# Mutating a helical minibinder against a Clostridium DUF86 protein

The target was a DUF86 domain-containing protein from Clostridium, or possibly one domain of it. The site was a broad, mostly helical surface on which hydrophobic patches lay among acidic and other polar side chains.

Target sequence: MENKELKQMKIDTVITLDEYLNALIEDASNVAELFREDEISQGLFFISNISEAIEVVCQAVIEIQSILTEEFDLDNLNNFMNEMIQALENEDYILLGDLLEYEIIPILENLKINIEKTIKLNLN

Our starting binder had 71 residues and three helices: MFTEEEKEELEKSSLNPKAGRAIRELLRQFAKIERKAESREDSEGGKLAKSFEEKSKKIQELAYKKYKELN

The two are predicted to dock like this:
């Protein structure tokens, strides 16, 4: 009973993560565009929101790792957060946008693929 | 950190409110999982989660500092 209930709560978390991962990917893409268009103040506000969202998504993945179809490696995403810190320190907002668009978004897209596979296996 | 007034002004031009709802939904589901879980925490998982938390806080601090320098 208790283990079955815990597993179902993790499945519910996977479903919630699937529903909102596209929104996070869209936000990251839009923030990259803000930096590309020199809208730095808005970009800085939303990069703060994106970093918080990434933290929460990664916490979710850590908690549900046991039910994912394939183990999902978060180390690269964690390292790119260091590169975001360095880009912010250097006020290199072009690099920050590139990190979002070409490094972070592909990782989030791969996570979504893993999540979708996991849902298919558990909802069939 | 961004004040509530700064957050309100920036949110009027919000890019995608679904991301904010996603964060709140995930936090609510974590509270349920923590109440039901017996495992203490994976020490490797806990270290990774802490690393993400520390880096996120640093990004938020730097973003606000640079924002204030512009405004």
């Amino acid at each position: 009973m208790e283990n079955k209930e815990l597993k179902q709560m993790k499945i519910d978390t996977v479903i919630t993560l699937d529903e909102y991962l596209n929104a996070l990917i869209e936000d990251a893409s839009n923030v990259a565009e803000l930096f590309r268009e020199d809208e730095i103040s808005q970009g800085l506000f939303f990069i703060s929101n994106i970093s918080e969202a990434i933290e929460v998504v990664c916490q979710a993945v850590i908690e549900i790792q046991s039910i994912l179809t394939e183990e999902f490696d978060l180390d690269n995403l964690n390292n790119f957060m260091n590169e975001m810190i360095q880009a912010l320190e250097n006020e290199d907002y072009i690099l920050l946008g590139d990190l979002l668009e070409y490094e972070i978004i592909p990782i989030l897209e791969n996570l979504k693929i893993n999540i979708e596979k996991t849902i298919k296996l558990n909802l069939n | 950190m961004f004040t509530e007034e700064e957050k309100e002004e920036l949110e009027k031009s919000s890019l995608n409110p679904k991301a904010g709802r996603a964060i709140r939904e995930l936090l609510r589901q974590f509270a349920k999982i923590e109440r039901k879980a017996e495992s203490r925490e994976d020490s490797e998982g806990g270290k990774l989660a802490k690393s993400f938390e520390e880096k996120s806080k640093k990004i938020q601090e730097l973003a606000y500092k640079k924002y204030k320098e512009l405004n």

Nothing here was measured in a lab: structures and outcomes alike were computer predictions. A script chose the mutations, and each variant was built on and compared with the template, meaning the best design up to that point.

## F30→A and E34→M

Let us begin in the binder's second helix, where F30 lay against target Q59 and A60, and E34 had no steady partner. With F30→A and E34→M, computed binding went up, and this variant became the template.

A30 still touched target A60, M34 reached target E63, and binder L26 gained contacts with target V57 and A60. Removing the ring may have let the helix settle closer, or methionine may have suited this acidic neighborhood better than glutamate. The pair left the credit undivided.

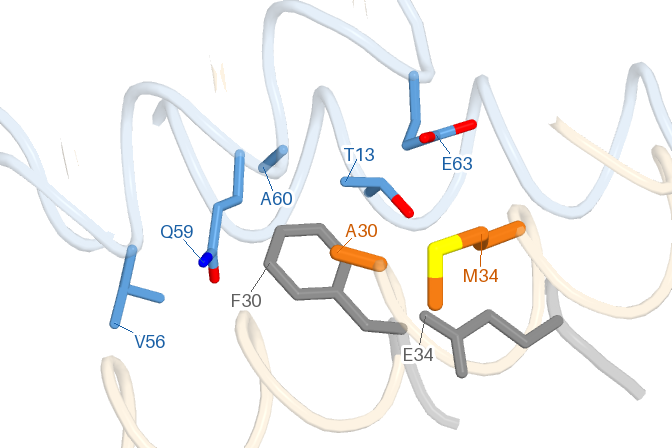
F30→A and E34→M near target T13, V56, Q59, A60 and E63, with old side chains gray, new ones orange and target residues blue. Dashes in these pictures mark polar contacts in a single prediction; only those that persist from model to model count as bonds in the text.

## S14→E and Y67→K

Binder S14, in a loop, only grazed target F46, while Y67, in the third helix, rested on target S41 and L44. After S14→E and Y67→K, computed binding held level, so the template stayed.

E14 merely brushed target N49. K67 hydrogen-bonded to target S41 and lay along L44 and F45, so lysine's carbon chain may have stood in for the ring.

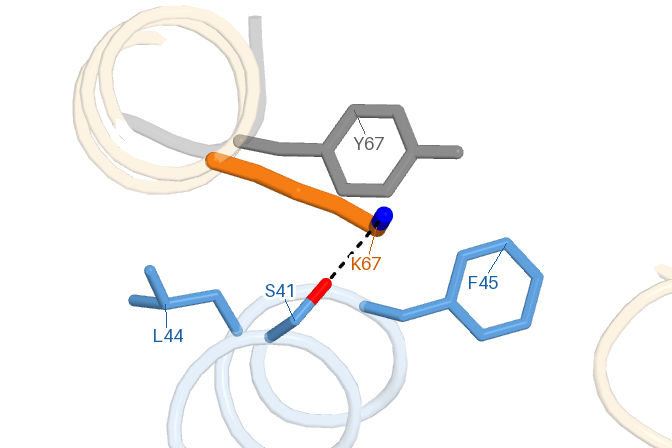
Y67→K beside target S41, L44 and F45.

## L10→V and L62→M

Next came two binder leucines: L10, in the first helix, touched target F45, and L62, in the third, touched target I85, L88 and E89. The variant with L10→V and L62→M was expected to bind about as well as the template and was set aside.

V10 met target F45 and F46, while M62 kept L88 and E89 but lost I85. Both remained hydrophobic, which probably preserved enough packing.

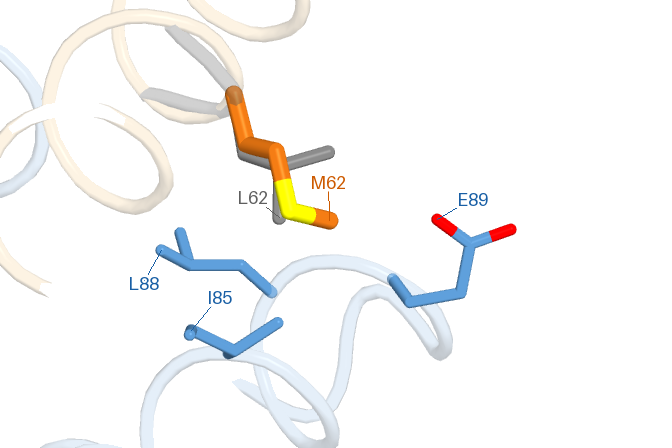
L62→M beside target I85, L88 and E89.

## E69→Q and L70→Q

Near the binder's C-terminus, E69 sat close to the like charge of target E91, and L70 touched target I40. E69→Q and L70→Q left computed binding essentially unchanged, and neither was kept.

Q69 hardly reached target E91, and Q70 touched target I40 and S41. Removing a repulsion sounds useful, but water may already have screened it at this edge.

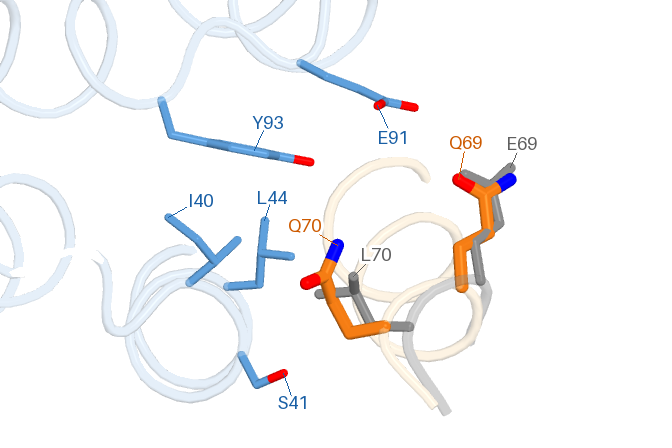
E69→Q and L70→Q near target I40, S41, L44, E91 and Y93.

## L10→M and E53→D

Binder L10 leaned on target F45, and binder E53 lay against another acid, target E55. No real change in binding was predicted for L10→M with E53→D, and the template stood.

M10 touched target F45 and N49, while D53 remained against target E55. Each swap conserved the original chemistry, repulsion included, which may explain the result.

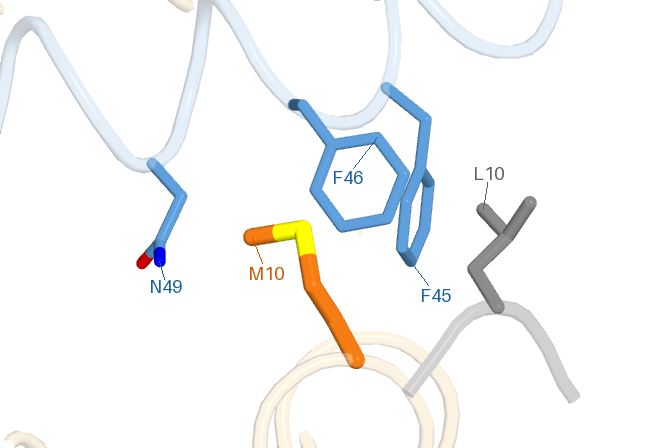
L10→M near target F45, F46 and N49, with the old binder laid onto the new pose.

## L27→F and L48→Q

Binder L27, in the second helix, touched target V56, and L48, in the third, nestled among target I62, L74 and N78. With L27→F and L48→Q, computed binding stayed about where it was, so both were dropped.

F27 still touched target V56. Q48 kept target I62 and L74 and hydrogen-bonded to D75, suggesting that a polar side chain of sufficient length could serve here.

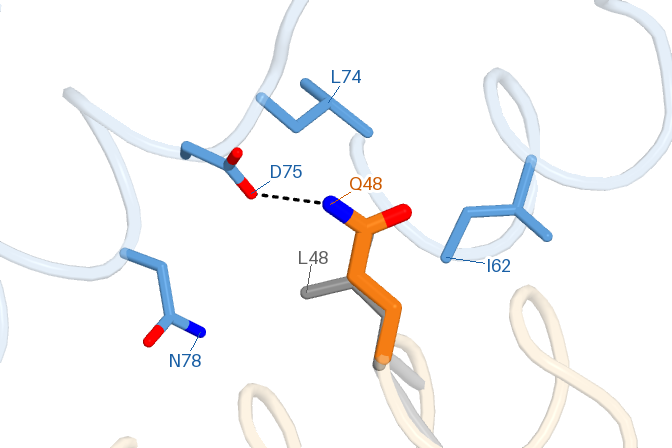
L48→Q among target I62, L74, D75 and N78.

## K58→E

K58→E reversed the charge of a third-helix binder residue that rested on target I85. The variant was expected to be neither a stronger nor a weaker binder and was not adopted.

E58 kept that contact, though it now lay near acidic target E89. Presumably the carbon stem did the packing and the charge mattered little.

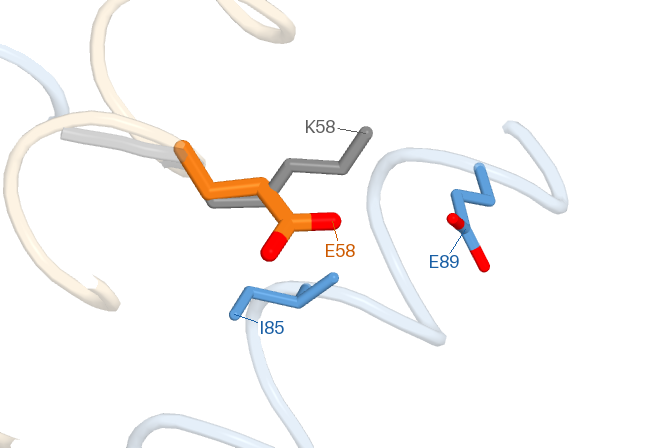
K58→E beside target I85 and E89.

## Q29→L and F52→W

Binder Q29 touched target T13 and hydrogen-bonded to T16. Binder F52, in the third helix, sat in a pocket formed by target I54, C58, L74, L77, N78 and M81. The variant carrying Q29→L and F52→W was expected to be a weaker binder and was rejected.

L29 touched target T16 but could not hydrogen-bond to it. W52 lost target L74, and binder L26 lost target V57. The larger ring may have fitted poorly, or the missing hydrogen bond may have mattered; neither mutation was tested alone.

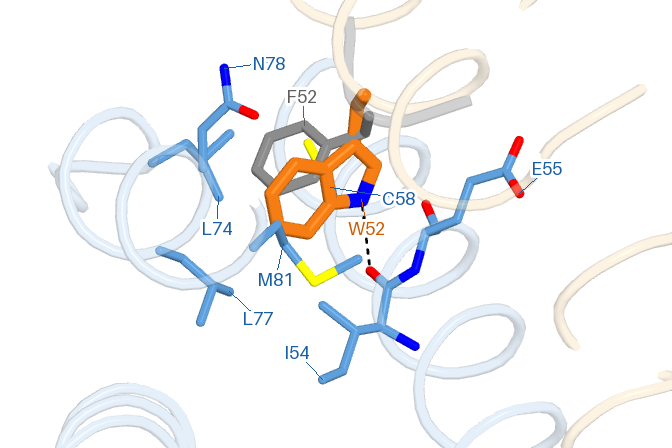
F52→W among target I54, E55, C58, L74, L77, N78 and M81.

## I59→V and Y67→R

Further along that helix, binder I59 contacted target S51, M81, M84, I85 and L88, and Y67 lay on target S41 and L44. Computed binding was much the same after I59→V and Y67→R, leaving the template in place.

The shorter V59 lost target M81 and M84. R67 hydrogen-bonded to the side chain and backbone of target S41 and added F45. A loss may have offset a gain, or both may have been minor.

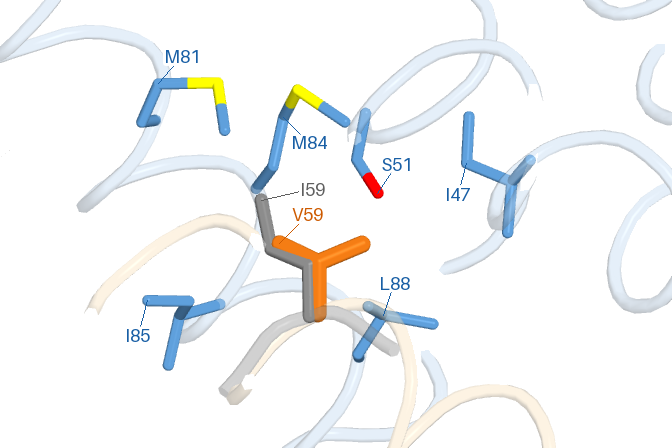
I59→V near target I47, S51, M81, M84, I85 and L88.

## L10→M and E11→T

Back in the first helix, binder L10 and E11 both touched target F45. The combination of L10→M and E11→T made no clear difference to predicted binding and was not retained.

M10 stayed on target F45, whereas T11 had no lasting contact. The glutamate's touch was apparently dispensable.

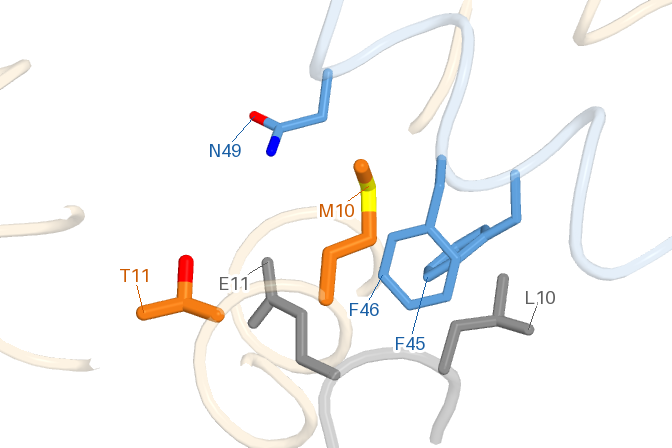
L10→M and E11→T near target F45, F46 and N49, with the old binder laid onto the new pose.

## F2→T and K36→R

Binder F2, near the N-terminus, also touched target F45. Binder K36, in the second helix, formed a salt bridge with target E5 and lay against L6 and M9. With F2→T and K36→R, computed binding again held steady, and so did the template.

T2 let go of the target, while R36 kept the salt bridge and target M9. Binder K7 and E11 lost target F45 too, suggesting that these contacts around its ring contributed little.

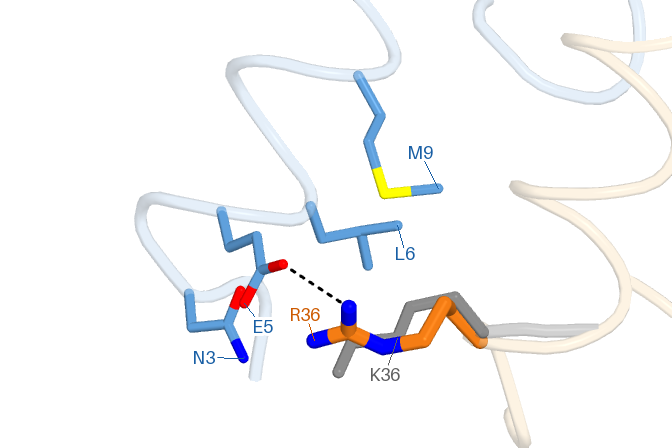
K36→R near target N3, E5, L6 and M9.

## K32→R and Q60→N

Binder K32, in the second helix, touched target M9, and Q60, in the third, touched target S48. The variant with K32→R and Q60→N was expected to be a comparable binder and was passed over.

R32 remained on target M9, and N60 hydrogen-bonded to target S48 and E52. Such bonds often just replace bonds to water, which could be why no gain appeared.

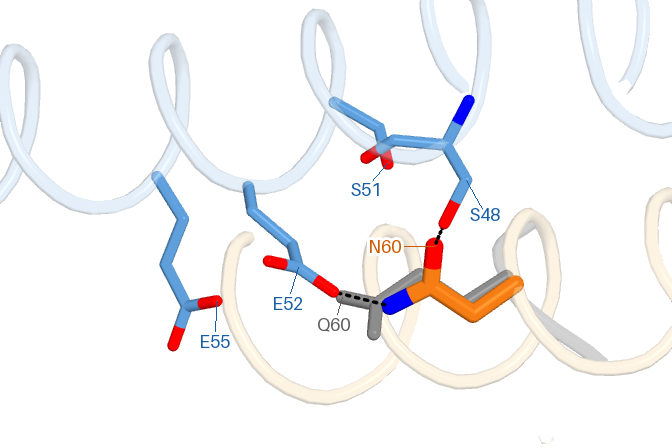
Q60→N near target S48, S51, E52 and E55.

## L48→N and K55→I

Binder L48 contacted target I62, L74 and N78. Binder K55, also in the third helix, hydrogen-bonded to target N78 and N82 while lying across M81 and I85. After L48→N and K55→I, computed binding went down, and the variant was discarded.

N48 retained only target I62. I55 kept some packing but lost the hydrogen bonds, and binder F52 lost target M81. Since glutamine had been tolerated at 48, asparagine may have been too short, or the lysine's polar tip may have been the greater loss.

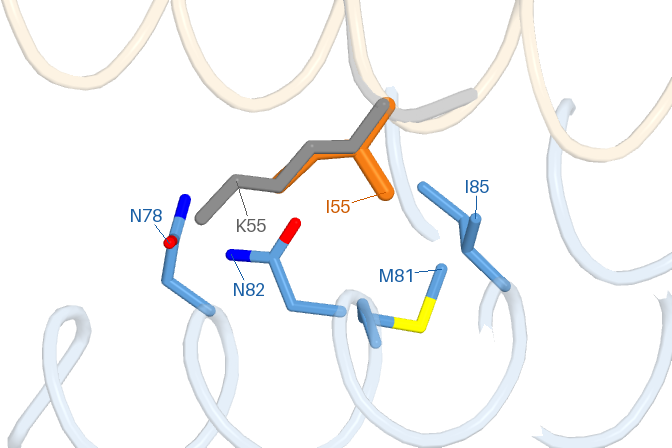
K55→I beside target N78, M81, N82 and I85.

## A19→T and E53→D

Binder A19, in the second helix, touched target Y20, and binder E53 abutted target E55. A19→T with E53→D produced no appreciable shift in computed binding and was not carried forward.

T19 traded target Y20 for L24 and a hydrogen bond to D27, perhaps an even exchange. D53 again kept a negative charge beside target E55.

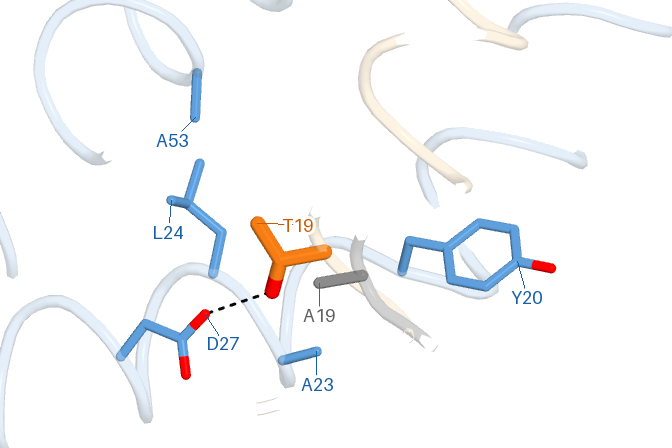
A19→T near target Y20, A23, L24, D27 and A53.

## S51→E

Binder S51, in the third helix, hydrogen-bonded to target N78. With S51→E, the variant was expected to match the template in binding and did not replace it.

E51 also bonded to target N78, so either polar side chain seemed able to do the job.

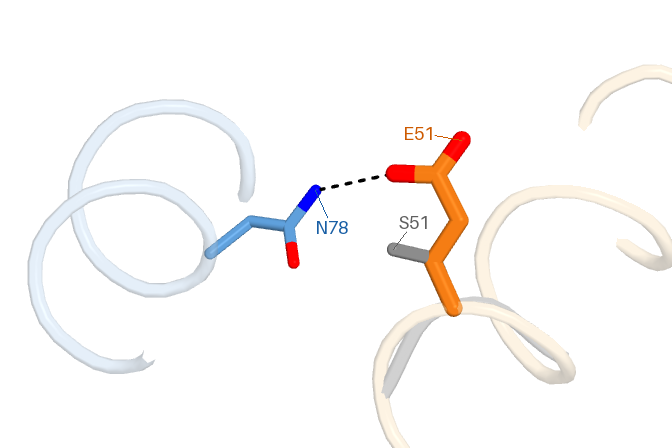
S51→E beside target N78.

## I33→E

Binder I33, in the second helix, lay against target M9, K10 and E63. On making I33→E, computed binding went up sharply, and this variant became the template.

E33 touched only target M9, and the binder moved on the target. Binder P17 gained target N49 and binder K18 gained target A23, while binder A22 and I23 lost target Y20 and A53, respectively. No salt bridge from E33 explained the gain. Perhaps the branched, hydrophobic isoleucine had held the helix in a less favorable position between charged neighbors.

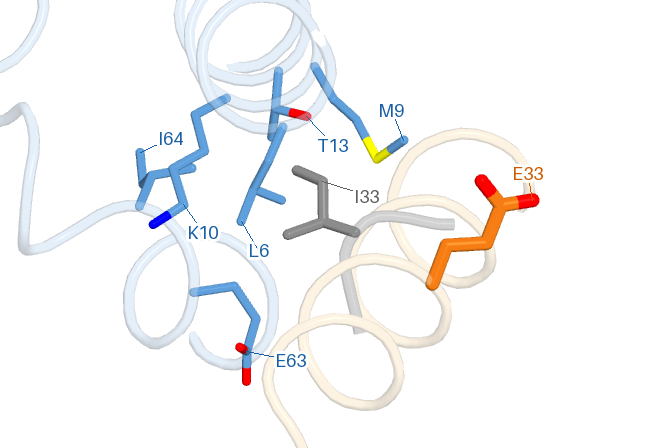
I33→E near target L6, M9, K10, T13, E63 and I64.

## E33→N

E33→N then replaced that binder glutamate, which rested on target M9, with a shorter, neutral residue. Computed binding scarcely moved, and E33 stayed.

N33 only skimmed target M9. This suggested that the earlier gain owed more to removing isoleucine than to adding a negative charge.

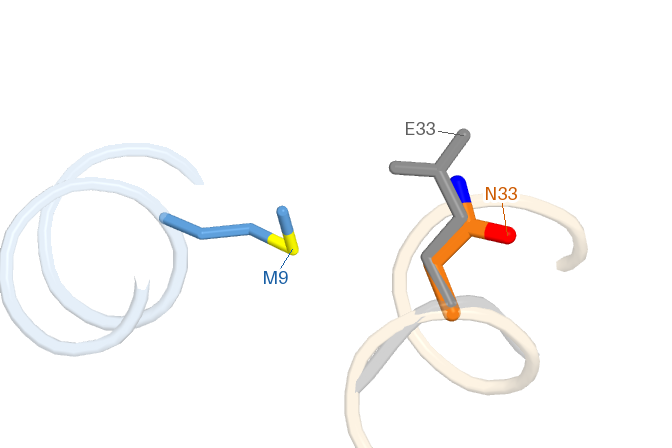
E33→N beside target M9.

## I23→T

In this template, binder I23, in the second helix, touched target Y20. The I23→T variant was expected to bind about equally well and was left aside.

T23 still touched target Y20, although binder A19 lost a backbone hydrogen bond to target N49. Threonine, branched like isoleucine, probably preserved enough of the shape.

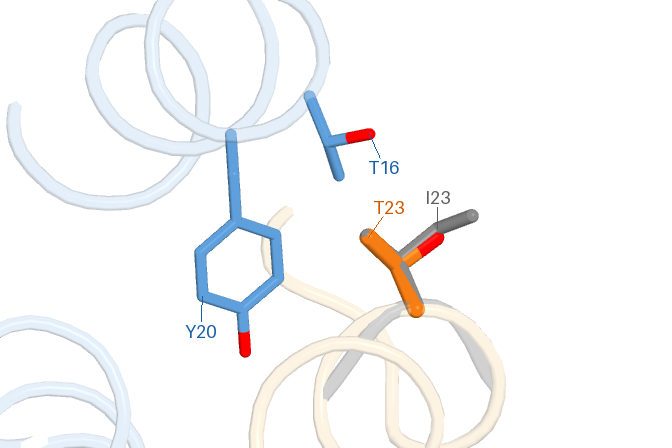
I23→T near target T16 and Y20.

## L10→Q and P17→K

Binder L10 lay on target F45, and P17, in the loop after the first helix, touched target F46 and N49. With L10→Q and P17→K, the variant was expected to be a stronger binder and became the template.

Q10 lay against target F45 and F46 and hydrogen-bonded to N49 and the F45 backbone. K17 had no steady partner, but binder S13 gained target F46 and a hydrogen bond to D27. Glutamine may have supplied bonds that valine and methionine could not, or losing proline may have freed the loop. Neither mutation could be credited alone.

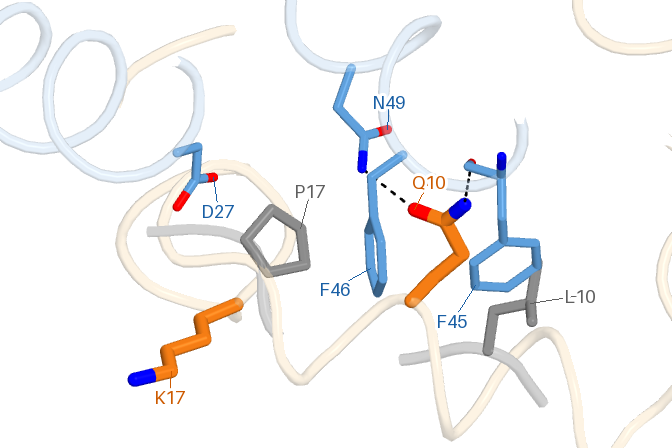
L10→Q and P17→K near target D27, F45, F46 and N49.

## What the predictions favor

That last template was the best design overall. It carried L10→Q, P17→K, F30→A, I33→E and E34→M, had a confidently predicted interface, and was expected to be a far stronger binder than the start.

Final sequence: MFTEEEKEEQEKSSLNKKAGRAIRELLRQAAKEMRKAESREDSEGGKLAKSFEEKSKKIQELAYKKYKELN

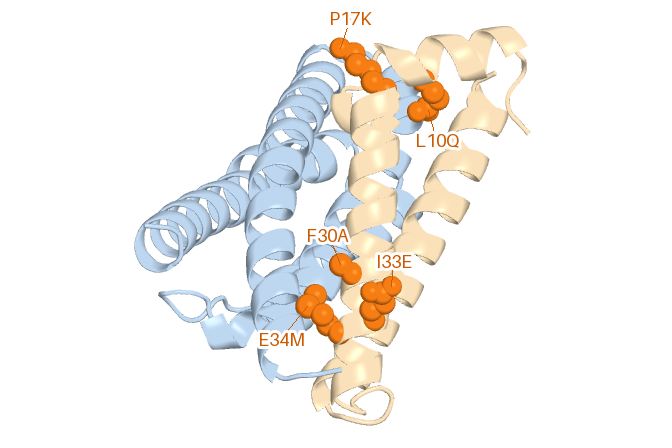
The whole final complex, with the target pale blue, the binder pale orange and side chains that differ from the start as orange spheres.

So what did this target want? In the final model, the binder's third helix laid F52, I59 and L62 along the hydrophobic strip containing target L74, M81, I85 and L88, while binder K55 hydrogen-bonded to target N78 and N82. The predictions favored keeping phenylalanine at binder position 52, lysine at 55 and leucine or glutamine at 48.

In the second helix, they favored a polar residue at 33, the clearest single lesson, and alanine at 30 paired with methionine at 34. Binder M34 ended up among target L6, M9, K10, T13, E63 and I64. Binder L27 lay on target Y20 and V56, and binder arginines 24, 28, 35 and 40 formed salt bridges with the acidic patch of target E52, E55 and E63, though those arginines were never varied. Nearer the N-terminus, the predictions favored glutamine at 10 together with lysine at 17, with binder L15 settled between target Y20, L24, I50 and A53.

Binder positions 2, 11, 58, 67, 69 and 70 tolerated changes of chemistry without predicted gain. The choices to avoid, by these predictions, were isoleucine at 33, Q29→L with F52→W, and L48→N with K55→I; both pairs traded a hydrogen-bonding side chain for a hydrophobic one while disturbing the packing near target L74.